Q: How does a binder hold on to a surface where greasy side chains on strands lie among acidic and basic ones? That is the problem at this site on an acyltransferase from Gammaproteobacteria, and the binder is a nanobody.

The target sequence: MEGQGNRLIIDQGCHLKGLVIEVLGNHCTLVIGKRVKNTGPGKLSCREAGTRLLIGDDSLLATGITMLTSDGHDIYDASGQRINAANDIVIGRRVWIGQEVMILKGAQIGDDCIIGARATVTGKIAATSIAVGNPAKAIRANITWHERLTFAARGPRPPADPQHDRP

The starting nanobody: EVQLVESGGGLVKPGGSLRLSCAASGFTISDYLMAWFRQAPGKEREFVSAIYRYDVTLYVDSVKGRFTISRDNAKNSLYLQMNSLRAEDTAVYYCAATKYILTMDGGYKYWGQGTLVTVSS

Backbone model:
Amino acid sequence: MEGQGNRLIIDQGCHLKGLVIEVLGNHCTLVIGKRVKNTGPGKLSCREAGTRLLIGDDSLLATGITMLTSDGHDIYDASGQRINAANDIVIGRRVWIGQEVMILKGAQIGDDCIIGARATVTGKIAATSIAVGNPAKAIRANITWHERLTFAARGPRPPADPQHDRP
Amino acid sequence: EVQLVESGGGLVKPGGSLRLSCAASGFTISDYLMAWFRQAPGKEREFVSAIYRYDVTLYVDSVKGRFTISRDNAKNSLYLQMNSLRAEDTAVYYCAATKYILTMDGGYKYWGQGTLVTVSS
Repeated sequence: MEGQGNRLIIDQGCHLKGLVIEVLGNHCTLVIGKRVKNTGPGKLSCREAGTRLLIGDDSLLATGITMLTSDGHDIYDASGQRINAANDIVIGRRVWIGQEVMILKGAQIGDDCIIGARATVTGKIAATSIAVGNPAKAIRANITWHERLTFAARGPRPPADPQHDRP
Repeated sequence: EVQLVESGGGLVKPGGSLRLSCAASGFTISDYLMAWFRQAPGKEREFVSAIYRYDVTLYVDSVKGRFTISRDNAKNSLYLQMNSLRAEDTAVYYCAATKYILTMDGGYKYWGQGTLVTVSS
């Protein structure tokens, strides 16, 4: 963490492993809500002054997740004006983020969503949706998911086959 | 009984400022996600700003740098300082609260009745 006024908050009950967390700039804030879990290595990067990266309670992050509030370098148009400003990432509660998903600046993922494996989220995904693709688009609405894998439930299509990483 | 009561709306010229207040009763605002929404005539209600636990603030892009959300826990009140007002800021502004979601969408449990802000020459 580099710069002034930056905050990294990891709330109670989280089970995090292998996450690279960057908070770089001034007055950047990264919040990981209560009982958030990740199943393997990933990267959360909150860069450039005043940006927020917020992950709601009870969300599940599969292996290989990347979240970036910034492009990492400036892009200028022909008149010399910067065109790629950083923007916030806001992820609701009980969001299941599939294997190798990328979540980019300005993404807003509502509560109870499932983001399919290798999707790239750049915009808004309404609550209770399954979204897939690059850019990610909702393909189903009004759904629910359960962390526990049981014989009685039909599993979601993998975002990944994360069962290799989960007991 | 939960209540949210907005005040401070009015008529202001472009470039002017207003400060909205929302007095909350029936719950402690520091335990909630508190937000401002606005609805212009004939349009959908849109998110303006929120203040989350740990005093984390969020803003829609169109108001960043012009509006400042704050709260006073001792007075159980939420505020929105609006500077450099533009005609497109004309709307009814609503105070909203919810405990169980982190969202910029309109899934909030409690809503005030609104206060009208008109930005006009």

A: It has to cover the nonpolar groups while leaving the charges with partners or water. All structures and binding outcomes here are computed predictions, not measurements. Numbering runs sequentially along each chain, not by an antibody scheme, and substitutions are always in the binder.

Q: Take R to N at position 53, Y to L at 54, I to K at 101 and L to Y at 102. Does this mutant bind more or less avidly than the start?

A: Far less avidly, the prediction says, with no reliable pose. In the start, binder R53 pairs with target D11 and D57, and binder Y54 touches target R7, I9 and D11. Binder I101 rests on target D111, and binder L102 on target L54 and V90. CDR2 and CDR3 change together, so neither takes the blame alone.

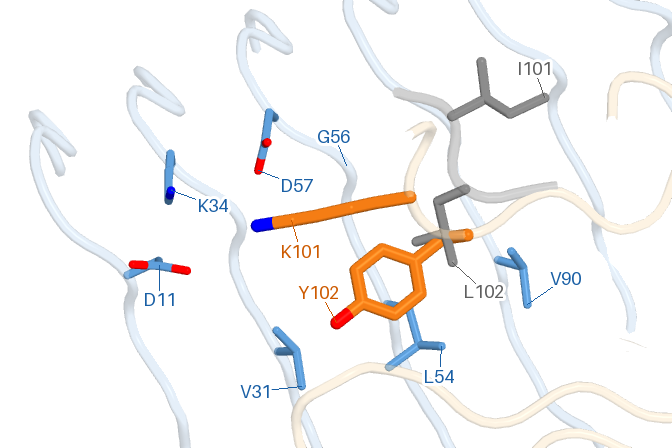
L to Y at position 102 and I to K at 101 are laid onto the earlier pose, old side chains gray and new ones orange, with target residues including L54, D57 and V90 in blue. Each close-up shows one of several predicted models, with close polar atoms joined by dashes; some don't hold up in repeat predictions, and the text doesn't count them.

Q: Could R to G at position 53, L to S at 58 and D to N at 105 weaken the interaction?

A: Yes, a large weakening is predicted, and the binder's placement becomes uncertain. Glycine cannot make the salt bridges of binder R53, and serine is probably a poor substitute for binder L58 against target R52, L54 and V90. Binder D105 only grazes target K124 to begin with.

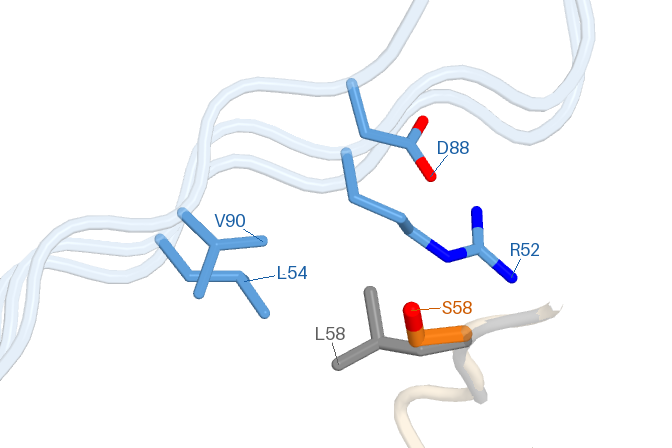
L to S at position 58 is laid onto the earlier pose beside target R52, L54, D88 and V90.

Q: True or false: R to I at position 53, Y to E at 54 and I to E at 101 strengthen binding.

A: False; predicted binding gets much weaker. No trustworthy pose emerges, but repulsion is plausible: glutamates replace binder Y54, next to target D11, and binder I101, next to target D111, just as the arginine's positive charge disappears.

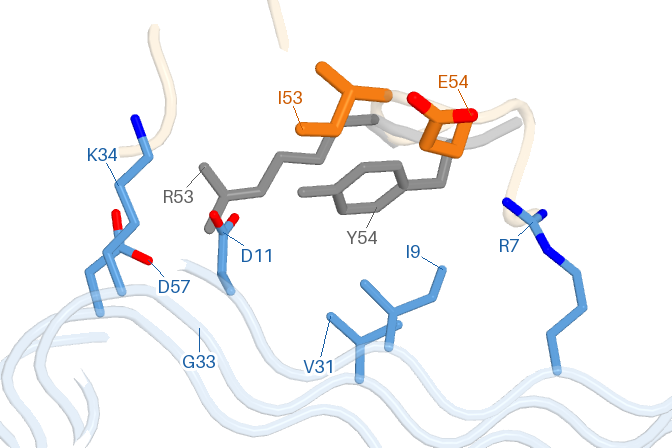
Y to E at position 54 and R to I at 53 are laid onto the earlier pose near target R7, I9, D11 and D57.

Q: After Y to H at position 54, L to S at 102, T to L at 103 and G to D at 106, is binding more or less avid?

A: More avid, by prediction, and this mutant becomes the running best. Binder H54 keeps the tyrosine's contacts with target R7, I9 and D11. Binder S102 gives up target L54 and V90, while position 103, previously unengaged, now leans on target V90 and Q108. Binder D106 just brushes target A127.

The pose shifts too, bringing binder I101 onto target L54 and G56, while binder V56, L58 and D61 lose target L54, V90 and N87, respectively. The gain may come from this rearrangement as a whole.

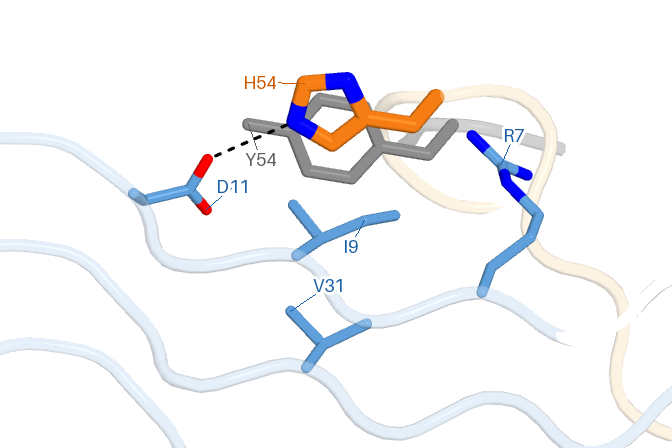
Y to H at position 54 is shown with target R7, I9, D11 and V31.

Q: Could R to Q at position 53, V to Q at 56 and Y to S at 100 weaken that running best?

A: Yes, severely in the prediction, which finds no dependable pose. Binder R53 loses the charge that pairs with target D11 and D57. Polar side chains also replace binder V56, against target T29, and binder Y100, against target R93. These losses may add up.

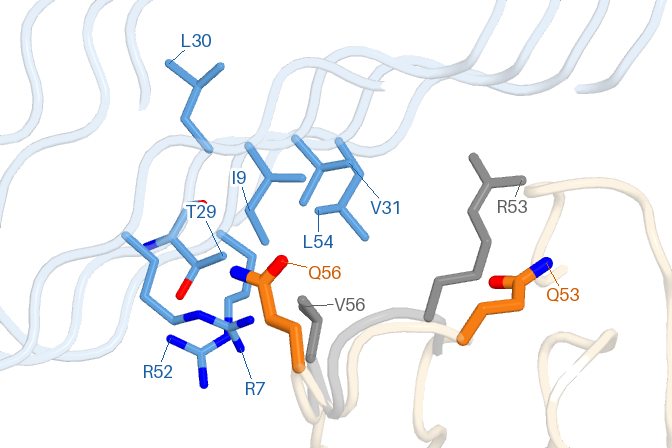
V to Q at position 56 and R to Q at 53 are laid onto the earlier pose, with target I9, T29, V31 and L54.

Q: True or false: V to L at position 56, T to E at 57 and D to V at 106 strengthen binding.

A: False; computed binding is far weaker, and the new contacts are uncertain. In the running best, binder V56 meets target T29, binder D106 skims target A127, and binder T57 hydrogen-bonds to target R52 through backbone and side chain. Offering that arginine a glutamate does not rescue this combination.

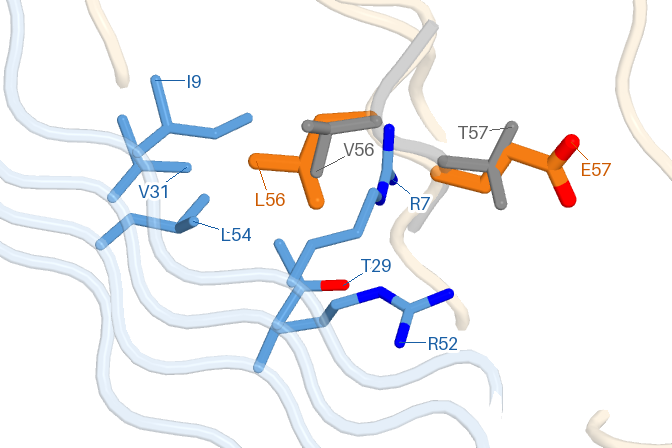
V to L at position 56 and T to E at 57 appear with target T29, V31, R52 and L54.

Q: With R to K at position 53, Y to H at 100 and I to F at 101, does the nanobody bind more or less avidly?

A: Less avidly, the model suggests. Binder K53 still pairs with target D11 and D57 but loses the arginine's contact with target K34. Binder H100 hydrogen-bonds to target R93 instead of lying against it. Binder F101 keeps target L54 and trades target G56 for V90 and I91. These contacts do not clearly explain the decline.

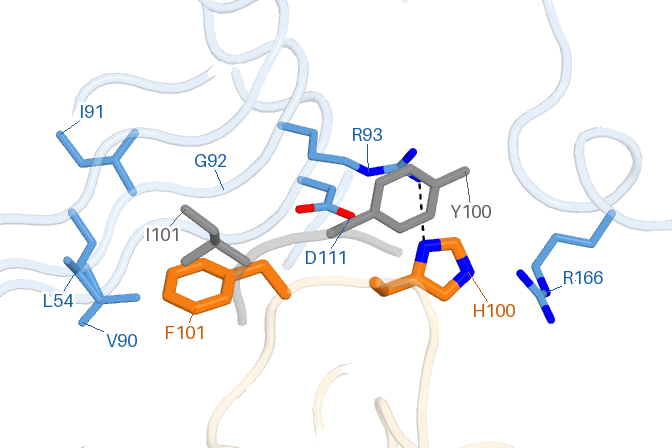
I to F at position 101 and Y to H at 100 appear with target L54, V90, I91 and R93.

Q: Could H to E at position 54, T to E at 57, L to Y at 58 and Y to E at 100 weaken the interaction?

A: Yes, it is expected to weaken greatly, and no convincing pose remains. Replacing binder H54 puts an acid where target D11 may repel it. Tyrosine may crowd the place of binder L58 on target R52 and L54. The other glutamates replace binder T57 and Y100, the partners of target R52 and R93.

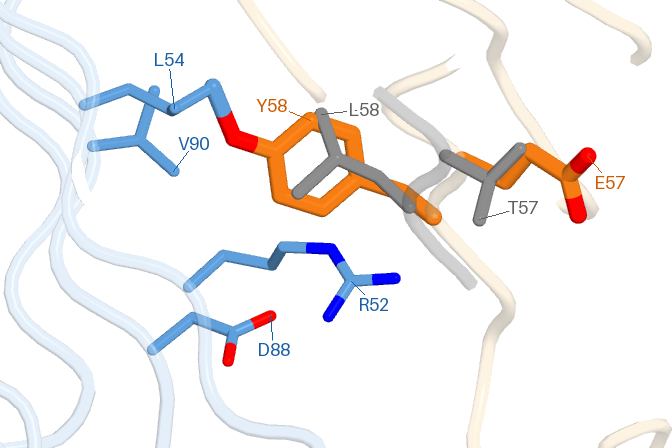
L to Y at position 58 and T to E at 57 are shown with target R52, L54, D88 and V90.

Q: True or false: D to Y at position 55, L to W at 58 and I to Q at 101 strengthen binding.

A: False; modelled binding drops steeply, leaving the pose unresolved. Binder D55 hardly reaches target R7, so its contacts say little. Tryptophan may be too bulky where binder L58 meets target R52 and L54, and glutamine too polar where binder I101 covers target L54 and G56.

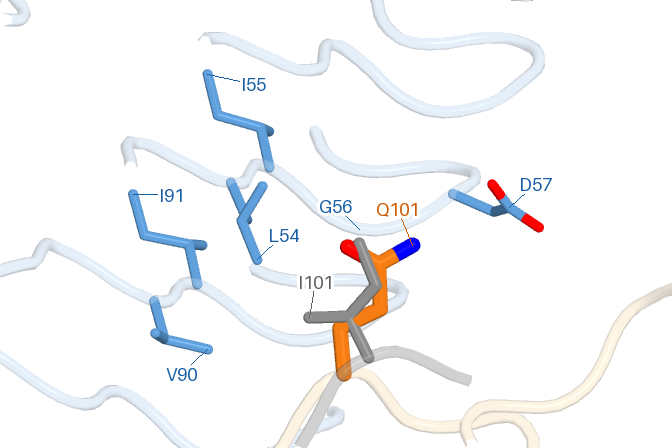
I to Q at position 101 is shown with target L54, G56, D57 and V90.

Q: After R to K at position 53, D to G at 55 and T to L at 57, is binding more or less avid?

A: Much less avid, as modelled. Binder K53 pairs with target D11 but no longer D57. Binder L57 keeps the backbone hydrogen bond to target R52 but lacks the hydroxyl for the side-chain one. Binder position 55 still grazes target R7, while binder H54 loses its hydrogen bond to target D11. The polar network of CDR2 seems to fray.

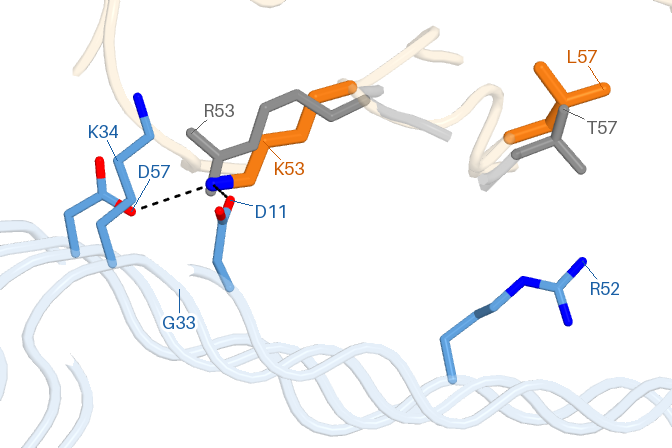
R to K at position 53 and T to L at 57 appear with target D11, K34, R52 and D57.

Q: Could Y to W at position 52, R to Q at 53, Y to V at 100 and I to L at 101 weaken the interaction?

A: Unlikely; it is predicted to stay similar, and the running best stands. Binder Q53 exchanges the salt bridges for a hydrogen bond to target D11. However, binder W52 covers target V31 and L54, whereas the tyrosine only brushes target D57. Binder V100 keeps target R93, binder L101 adds target V90, and binder V56 regains target L54. Extra nonpolar contact may offset the lost charge pairing.

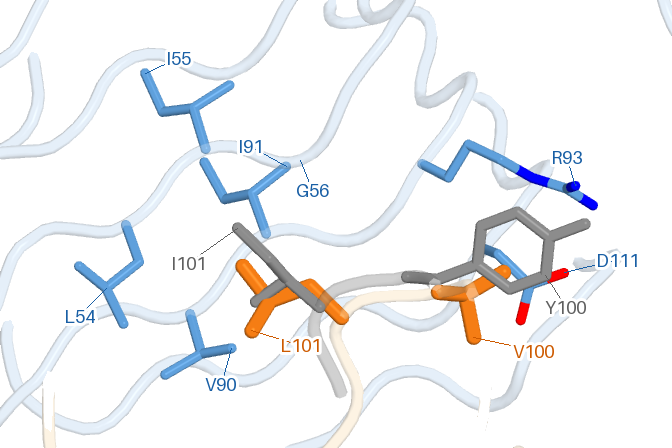
I to L at position 101 and Y to V at 100 appear with target L54, G56, V90 and R93.

Q: True or false: Y to A at position 52, D to R at 55 and L to P at 103 strengthen binding.

A: False; binding is computed to be far weaker, without a credible pose. Binder Y52 and D55 make only glancing contact with target D57 and R7, while binder L103 sits on target V90 and Q108. Proline might distort CDR3, and alanine might leave CDR2 less supported.

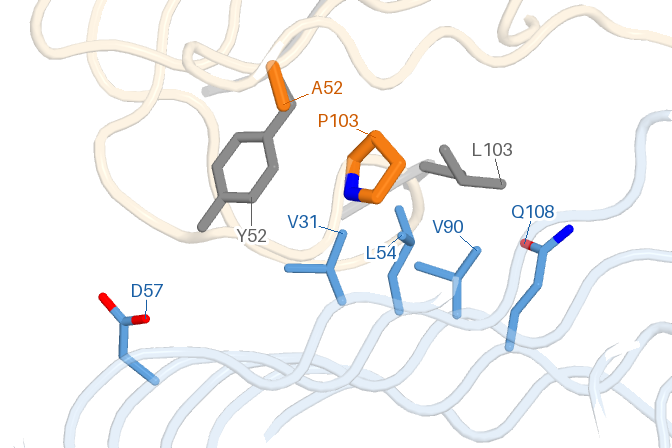
L to P at position 103 and Y to A at 52 are laid onto the earlier pose near target L54, D57, V90 and Q108.

Q: After L to T at position 33, L to T at 103 and D to P at 105, does it bind more or less avidly?

A: Far more avidly, the prediction says, making this mutant the running best. Binder T103, the starting residue restored, stays against target V90 and now hydrogen-bonds to target Q108; its methyl and hydroxyl seem suited to that mixed spot. Binder L58 regains target V90, binder D61 hydrogen-bonds to target N87, and binder K64 pairs with target D88, although binder I101 leaves target G56.

Binder positions 33 and 105 have no lasting target contact before or after. Proline could steady the loop, but no substitution is isolated.

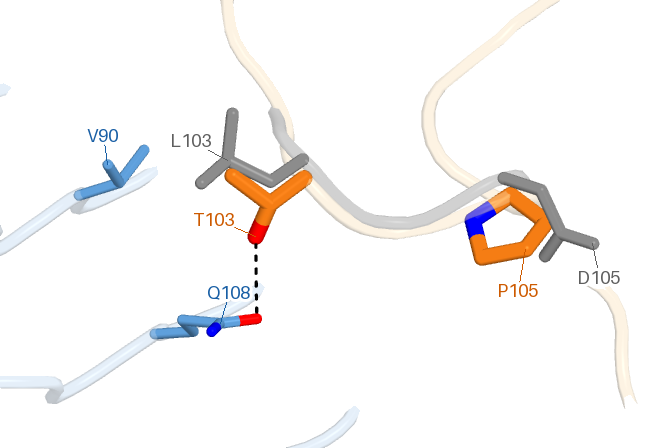
L to T at position 103 and D to P at 105 are shown with target V90 and Q108.

Q: Could R to Y at position 53, T to R at 57 and Y to H at 100 weaken this running best?

A: Yes, a large loss is predicted. Binder Y53 rests on target V31, abandoning target D11 and D57. Binder R57 keeps only the backbone bond to target R52 and may repel its charge. Binder H54 loses its bond to target D11, and binder L58 leaves target L54. Binder H100 adds a hydrogen bond to target R93 and binder Y52 reaches target L54, apparently without compensating.

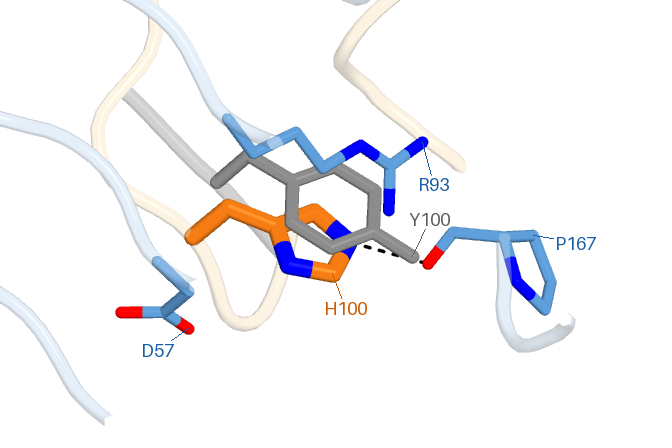
Y to H at position 100 is shown with target D57 and R93.

Q: True or false: D to Y at position 55, V to Y at 56 and M to L at 104 strengthen binding.

A: False; expected binding falls sharply, and the pose is in doubt. Binder M104 lies along target Q108, I109, G110 and K124, a surface that branched leucine may follow poorly. The tyrosines could also be too large where binder D55 skims target R7 and binder V56 meets target T29.

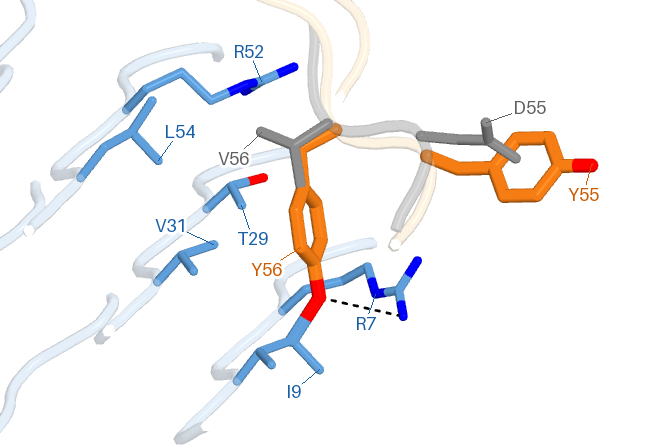
V to Y at position 56 and D to Y at 55 appear with target R7, I9, T29 and R52.

Q: With R to N at position 53, L to G at 58, Y to K at 100 and D to E at 106, is binding more or less avid?

A: Far less avid in the model, which cannot place the binder reliably. The salt bridges of binder R53 go, as does the side chain of binder L58 that spans target R52, L54, D88 and V90. Binder K100 may repel target R93, the tyrosine's partner. Binder D106 has little contact with target A127 to lose.

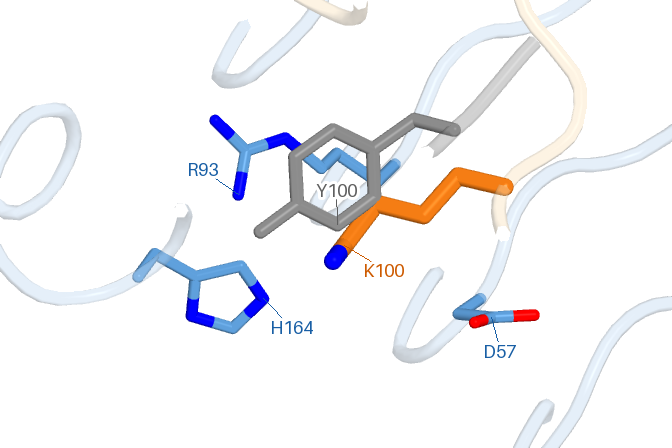
Y to K at position 100 is shown with target D57 and R93.

Q: Could L to S at position 58, T to Q at 103 and D to W at 106 weaken the interaction?

A: Yes, greatly, according to the prediction. Binder S58 scarcely reaches target R52 and loses the leucine's other contacts. Binder Q103 keeps target V90 but not the bond to target Q108, and binder D61 releases target N87. Binder W106 settles on target A126 and A127, and binder Y52 and V56 gain target L54 and V31, seemingly too little in return.

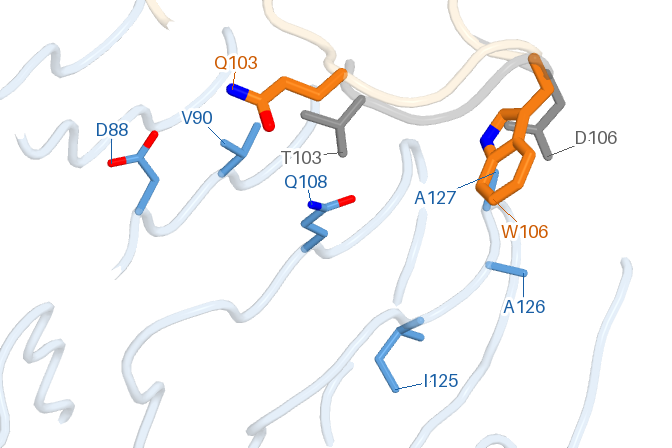
D to W at position 106 and T to Q at 103 appear with target V90, Q108, A126 and A127.

Q: Which design is best overall?

A: The one carrying L to T at position 33, Y to H at 54, L to S at 102, D to P at 105 and G to D at 106. It is predicted to bind far better than the start, with a confidently modelled interface.

Its sequence: EVQLVESGGGLVKPGGSLRLSCAASGFTISDYTMAWFRQAPGKEREFVSAIYRHDVTLYVDSVKGRFTISRDNAKNSLYLQMNSLRAEDTAVYYCAATKYISTMPDGYKYWGQGTLVTVSS

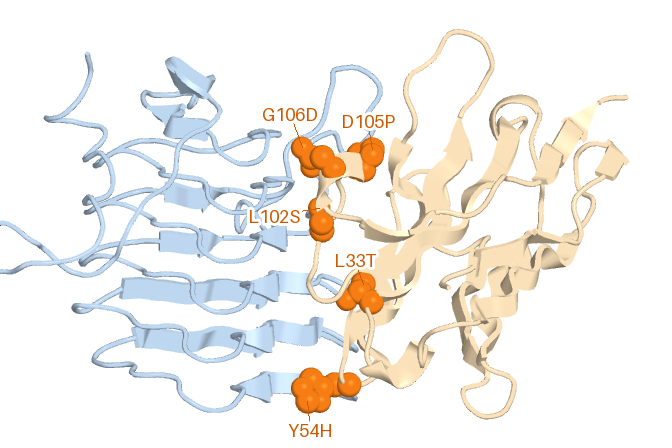
The whole final complex shows the target in pale blue and the binder in pale orange, with side chains that differ from the start as orange spheres.

Q: So what does this target want from a binder?

A: The predictions favor nonpolar cover over target L54 and V90, here from binder L58 and I101, with matched polar partners around it. In CDR2, that means R53 for target D11 and D57, histidine or tyrosine at 54 for target R7, I9 and D11, compact V56 for target T29, and T57 for target R52. Glutamine at 53 is tolerated in a mutant with added nonpolar contact.

In CDR3, they favor Y100 against target R93, T103 at target V90 and Q108, and flexible M104 along target Q108 to G110. Binder framework residues D61 and K64 complement target N87 and D88.

They disfavor mutants with tiny or aromatic residues at binder position 58, an acid at 54, polar or charged residues at 101, or a replacement for T57. Since the substitutions always come in groups, each of these preferences remains an inference.